# Designing a minibinder against NudC

The target is the nuclear movement protein NudC from Malassezia, possibly a single domain of it.

Target sequence: MTLDADEYSKLSLDEQNEYDTKQRKQEHAEQAALPYRWSQKLDHVEVNVPVPSGTRARQVQVTFKSKALSVKVNETVFVEGALPKPVKVDECTWTIDGDILSVHLEKANQNEWWPHVVTHHPKIDTSKIAPEDSKLSDLDGETRAMVEKMMMENRQKVCSS

The starting design is a minibinder of 65 residues: QNLLQGFEIPVRNEADMFRELERLMPLLQRMLRAASSPEERRRAMRIARRLARRIIRRYIRVARQ

Structure prediction before any mutation:
């Protein structure tokens, strides 16, 4: 049961907390039922699509359009639909590691949150998303350290010009 | 010219991780040499950094298994 803003504001603080908890649990269940996982920052959306083990890049067809995404493996559609907001097509990319097809969607408007990846899939409540800040570094710390080390070593090989 | 699109990341151990990172670097350098503007260079670096992070993250996930 979804309340509008007027109905929500009439609830007591305890009722608001209980409602929020139930909504969060329902949202979590709907997102867990998707055939992919996704996350976002202000500047991009990452979509992780499980694919059959051993899938090769040549079997994958990803099409980026300003407001559309199509992800196919051979003849099977894994994700396809209209995007809720435009992307910078020339900065969108994808990779595959054999089990996971990862899609990077670079947002055209990098000052708003997306409620879903494609418009026909369930929404999340974007009003509760924490601002992008130092939490970015917590999961990425090990990764950032390795990337920084690798980039320093590569700089020794690149002539300045 | 996004030479880093559609990259396969078959990383099962540390040696695989370093092999894929080594494969990435020449492609990045080709993109940087072909870049005609500072904006194109920054774009290439962003894409390469993202790919490197995926390669390393894949290894970390396997190592935690």

The binder's opening loop lies along a target strand, where binder Gly6, Phe7 and Ile9 form backbone hydrogen bonds with target Trp94 and Ile96. Its first helix rests Leu21 and Met25 against target Met150. Its arginine-rich second helix forms salt bridges with target Glu46, Glu91, Asp97 and Asp140.

All structures here, and all verdicts on whether a swap helps, harms or preserves binding, are computed rather than measured. Each trial modifies the best design so far, called the template.

## Trial 1: Q5R and R50T

With Q5R and R50T, the design is predicted to bind worse, so the template stays. In the template, binder Gln5 packs against target Trp94, while binder Arg50 hydrogen-bonds to target His104 and the backbone of Glu91. The variant cannot be placed reliably. Threonine is probably too short to replace Arg50, though either swap could be responsible.

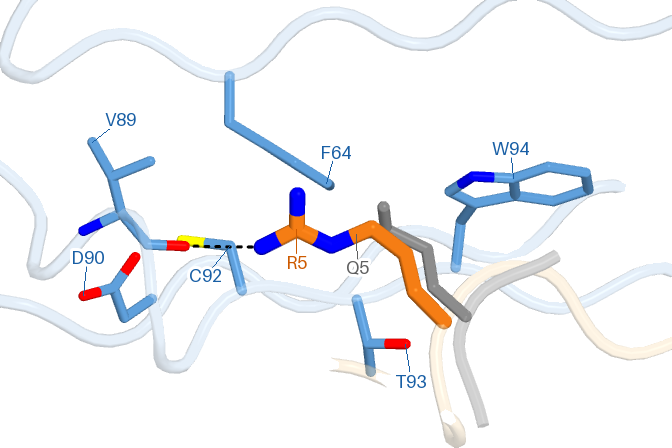
Q5R near target Thr93 and Trp94, with the old side chain gray, the new one orange and target residues blue. Only one of the repeated predictions is pictured each time, with dashes for its possible hydrogen bonds; the discussion ignores those that don't recur across predictions.

## Trial 2: M25R

M25R increases predicted affinity and enters the template. In the first helix, binder Met25 lay against target Met150 and Asn154. Arginine instead leans on target Met151 and hydrogen-bonds to its backbone, while binder Ala52 gains contact with target Val147. Arginine may suit this spot because it combines a greasy stem with a polar tip.

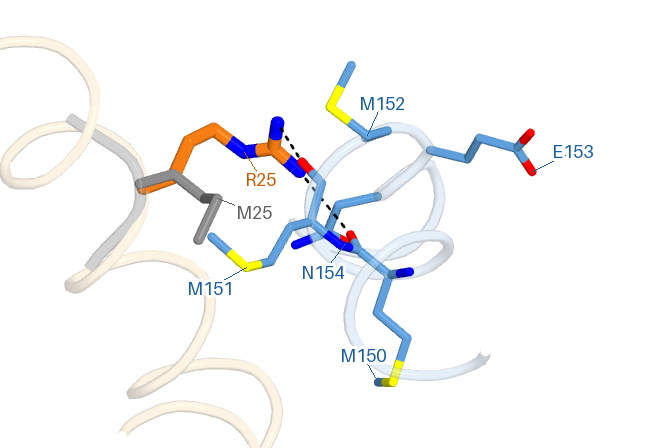
M25R beside target Met150, Met151 and Asn154.

## Trial 3: R54S and R58Y

R54S and R58Y make the design far less likely to bind, by the model, and are discarded. Binder Arg54 and Arg58 form salt bridges from the second helix to target Glu46 and Asp97, respectively. The variant has no dependable pose, plausibly because neither serine nor tyrosine supplies a positive charge.

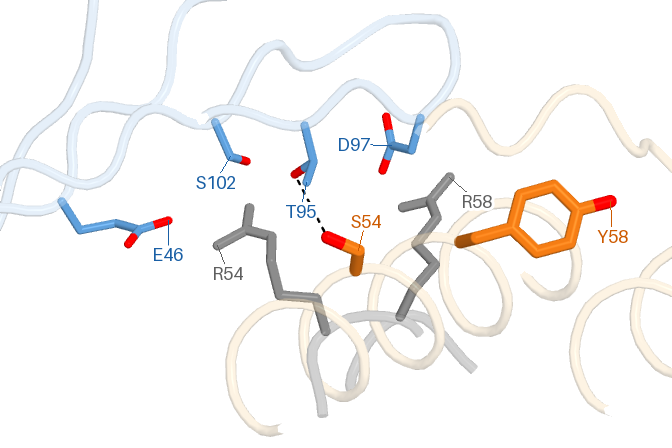
R54S and R58Y with target Glu46, Thr95, Asp97 and Ser102.

## Trial 4: F7N and R25E

Predicted affinity falls steeply with F7N and R25E, and neither is kept. Binder Phe7 bonds to target Ile96 through its backbone, which asparagine could in principle also do. Glutamate, however, cannot donate the hydrogen bond that binder Arg25 gives the backbone of target Met151. With no trustworthy pose, the two effects cannot be separated.

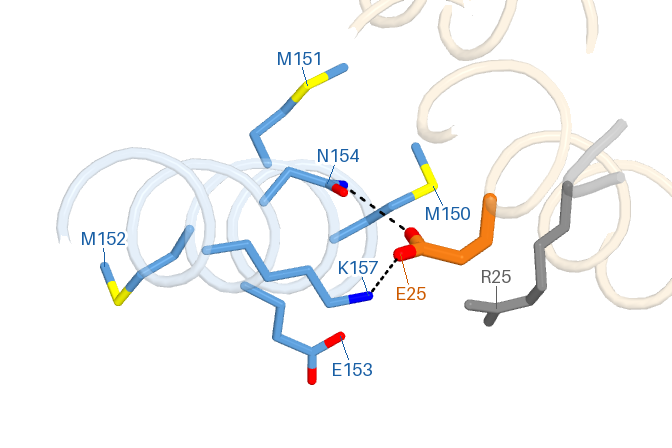
R25E near target Met150, Met151, Glu153 and Asn154.

## Trial 5: Q5N and R54K

The design carrying Q5N and R54K is predicted to bind better and becomes the template. Binder Asn5 gives up glutamine's contact with target Thr93 but still packs on Trp94, and hydrogen-bonds to its backbone. Binder Lys54 keeps the salt bridge to target Glu46 while losing arginine's hydrogen bonds to Thr95 and Ser102. This suggests that charge matters more at position 54 than those bonds do.

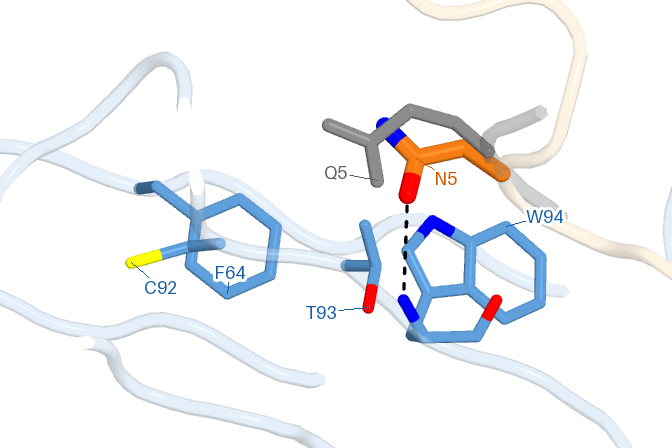
Q5N beside target Thr93 and Trp94.

## Trial 6: Q29W, R49I and R53P

Together, Q29W, R49I and R53P are predicted to bind far worse, and all are dropped. In the template, binder Gln29 hydrogen-bonds to target Asn154, and binder Arg49 and Arg53 both pair with target Glu148. The model finds no convincing pose for the variant. Losing both charges may contribute, as may placing proline, which lacks a backbone NH, inside the second helix.

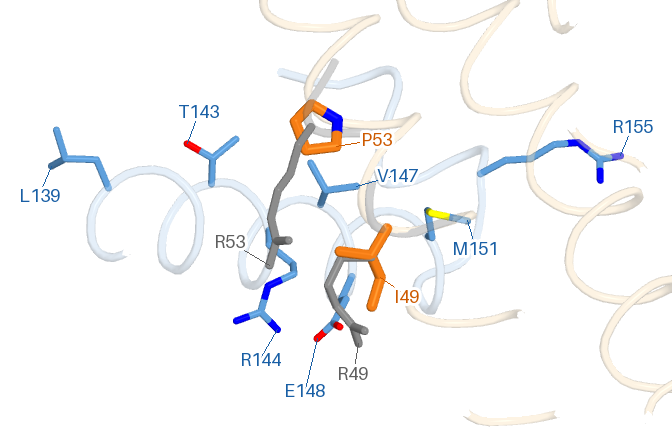
R49I and R53P facing target Leu139, Val147, Glu148 and Met151.

## Trial 7: I9V and L21I

I9V and L21I decrease predicted affinity, leaving the template unchanged. Binder Val9 keeps the backbone bond to target Ile96 and the contact with Asp97, but no longer reaches Thr95. Binder Ile21 touches target Met150 just as leucine did. The cost may come from reduced packing in the loop or from isoleucine's poorer fit in a helix.

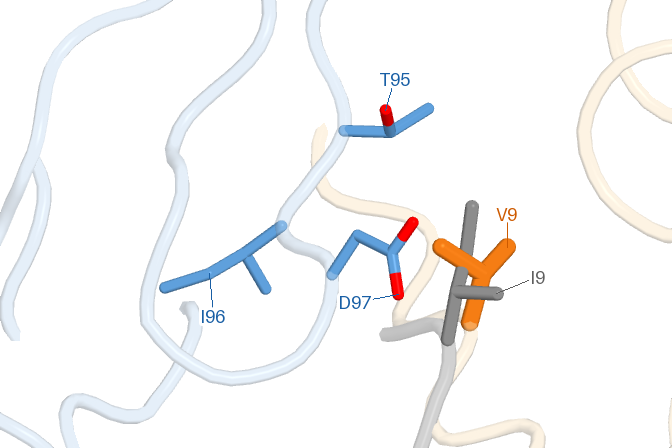
I9V alongside target Thr95, Ile96 and Asp97.

## Trial 8: I56V and I60L

By the model, I56V and I60L make binding more likely, and both carry forward. Late in the second helix, binder Val56 retains isoleucine's packing against target Thr143 and Met146. Binder Ile60 rested on target Thr143, whereas leucine only grazes it and Asp140. These contacts do not explain the gain.

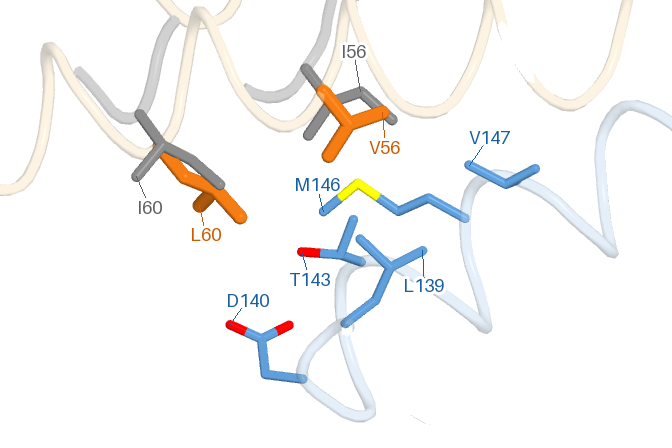
I56V and I60L near target Asp140, Thr143 and Met146.

## Trial 9: P10D, Q29E and L51I

P10D, Q29E and L51I bring a large increase in predicted affinity and join the template. Binder Ile51 settles against target Thr95, which leucine only brushed, while binder Ile9 loses its contact there. Binder position 10 has no lasting target contact before or after, and Glu29 gives up glutamine's contact with target Val158.

Better packing at Thr95 may help, and the added acids might offset the binder's many positive charges. No swap is tested alone, however, and the contacts hardly account for so large a change.

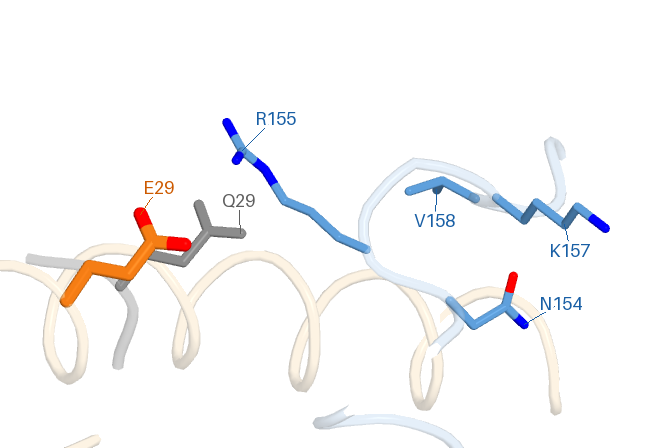
Q29E near target Asn154, Arg155, Lys157 and Val158.

## Trial 10: R43A

R43A leaves predicted affinity about the same and is not adopted. Binder Arg43 packs against target Asp90 and Glu91 and forms a salt bridge with the latter. Alanine keeps only the packing on Glu91. Meanwhile binder Arg46 gains a salt bridge to target Glu106, which may compensate.

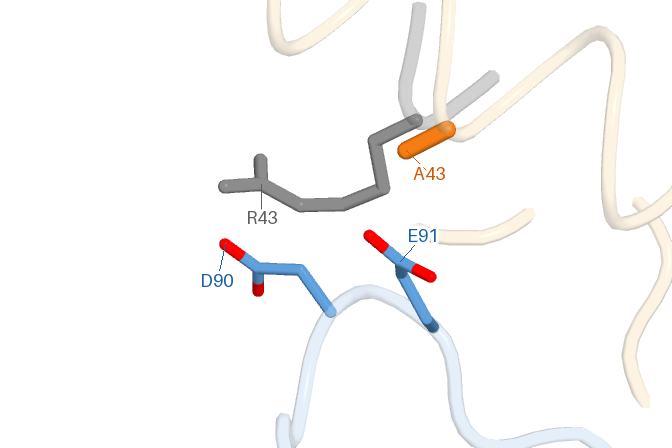
R43A beside target Asp90 and Glu91.

## Trial 11: E20Q and R64A

With E20Q and R64A, the design is predicted to bind about as well, so the template stands. Neither binder position, one in each helix, holds a steady target contact before or after, which probably explains the tolerance.

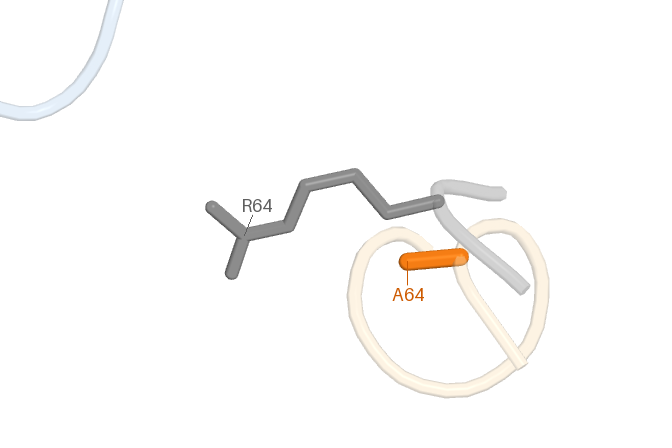
R64A, with no target residue close enough to draw.

## Trial 12: N13S

Predicted affinity barely moves with N13S, and the swap is set aside. Binder Asn13 sits in a loop without a persistent target partner, and serine, another small polar residue, finds none either.

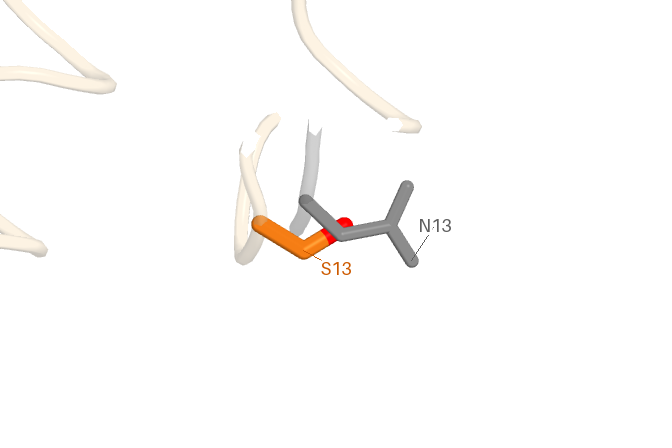
N13S, with no target residue near enough to show.

## Trial 13: R30E

R30E makes binding neither more nor less likely, by the model, and is not retained. This first-helix position engages the target with neither charge, although neighboring binder Glu29 gains contact with target Lys157. Simply making the binder more acidic does not appear to be enough.

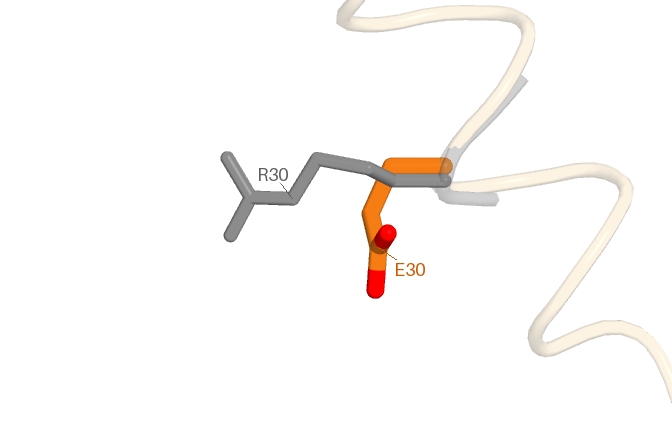
R30E, with no target residue within drawing range.

## Trial 14: F18I, P26G and R64A

F18I, P26G and R64A have little effect on predicted affinity, and the template remains. None of these binder positions contacts the target consistently, with either side chain. Binder Leu28 newly touches target Met151, without evident benefit.

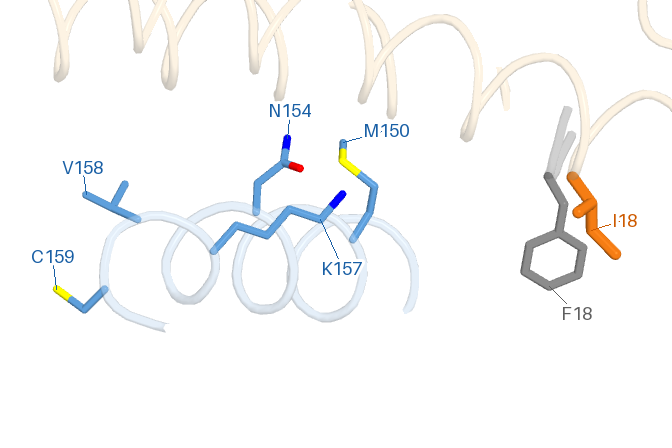
F18I with target Met150, Asn154 and Val158.

## Trial 15: M17G and A48V

The variant with M17G and A48V is predicted to bind worse and is dropped. Binder Met17 and Ala48 lightly touch target Met146 and Met151, respectively, and both contacts fade. Such small losses may not be the whole cause: glycine can loosen a helix, and valine may crowd a space that fits alanine.

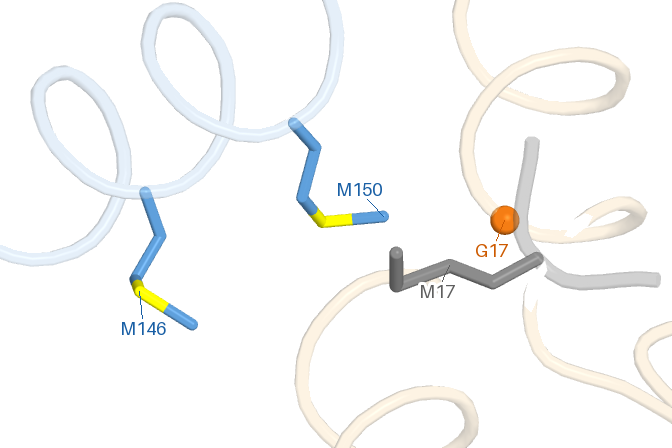
M17G near target Met146 and Met150.

## Trial 16: N13S, R19A and R57Q

N13S, R19A and R57Q roughly preserve predicted affinity and are not carried forward. Binder positions 13 and 19 have no regular target partners. Binder Arg57 forms a salt bridge with target Asp140, whereas glutamine merely skims Thr143. That bridge therefore seems dispensable.

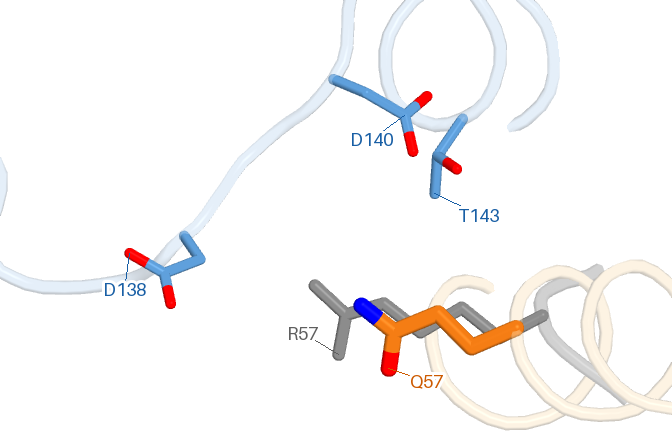
R57Q near target Asp138, Asp140 and Thr143.

## Trial 17: F18I, E20Q and R43A

Combining F18I, E20Q and R43A gives essentially unchanged predicted affinity, so the template is kept. Binder positions 18 and 20 still lack steady target contacts. Binder Ala43 again gives up the salt bridge to target Glu91, and binder Ile47 gains packing there. Swaps tolerated in separate trials are also tolerated together.

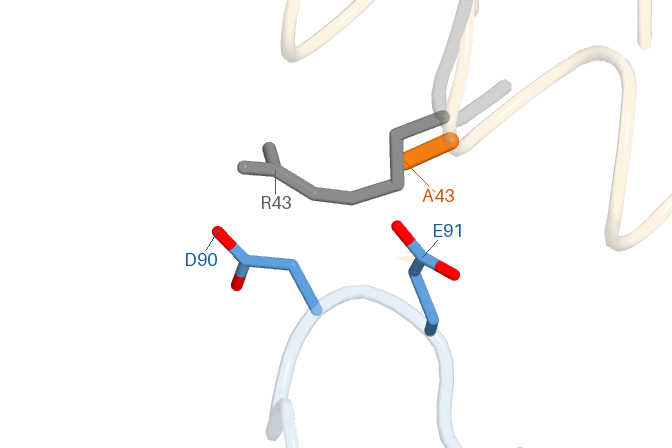
R43A next to target Asp90 and Glu91.

## The final design

The best design is the one from trial 9: QNLLNGFEIDVRNEADMFRELERLRPLLERMLRAASSPEERRRAMRIARRIARKIVRRYLRVARQ

It carries Q5N, P10D, M25R, Q29E, L51I, R54K, I56V and I60L. It is predicted to bind far better than the starting design, and its interface is modelled with confidence.

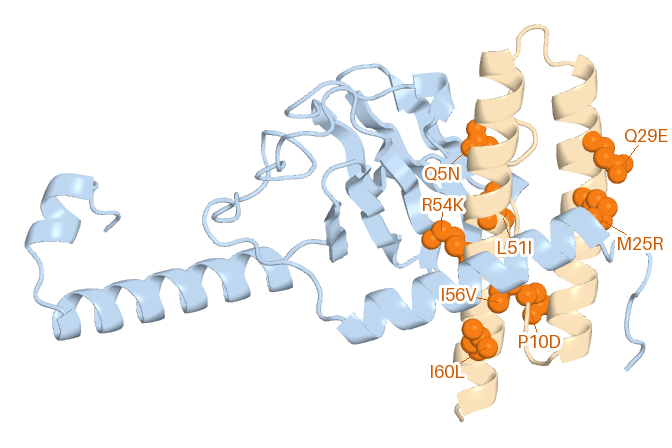
The final complex, with the target pale blue, the binder pale orange and side chains that differ from the start shown as orange spheres.

## What this target wants from a binder

The predictions favor a loop paired with the target's strand through the backbone of binder Gly6, Phe7 and Ile9. Beside these, binder Asn5 hydrogen-bonds to target Trp94, and binder Glu8 pairs with target Arg56.

They also favor long, positively charged side chains facing the target's acids: binder Arg46 at Glu91, Arg49 at Glu148, Arg50 at Glu106 and His104, Lys54 at Glu46, and Arg58 at Asp97. Most of this evidence comes from combined swaps, and the bridges from binder Arg43 and Arg57 appear optional.

Aliphatic side chains suit the remaining surface, with binder Ile47 and Ile51 on target Thr93 and Thr95, Ala52 and Val56 on Val147, and Leu21 on Met150. Arginine is preferred over methionine at binder position 25, although its contact with target Met151 does not persist in the final model.

Binder positions 13, 18, 19, 20, 26, 30 and 64 tolerate the swaps tried. The predictions advise against stripping the charge from binder positions 49, 50, 53, 54 and 58, and suggest caution with proline within the second helix, glycine at position 17, and even conservative changes at positions 9 and 21.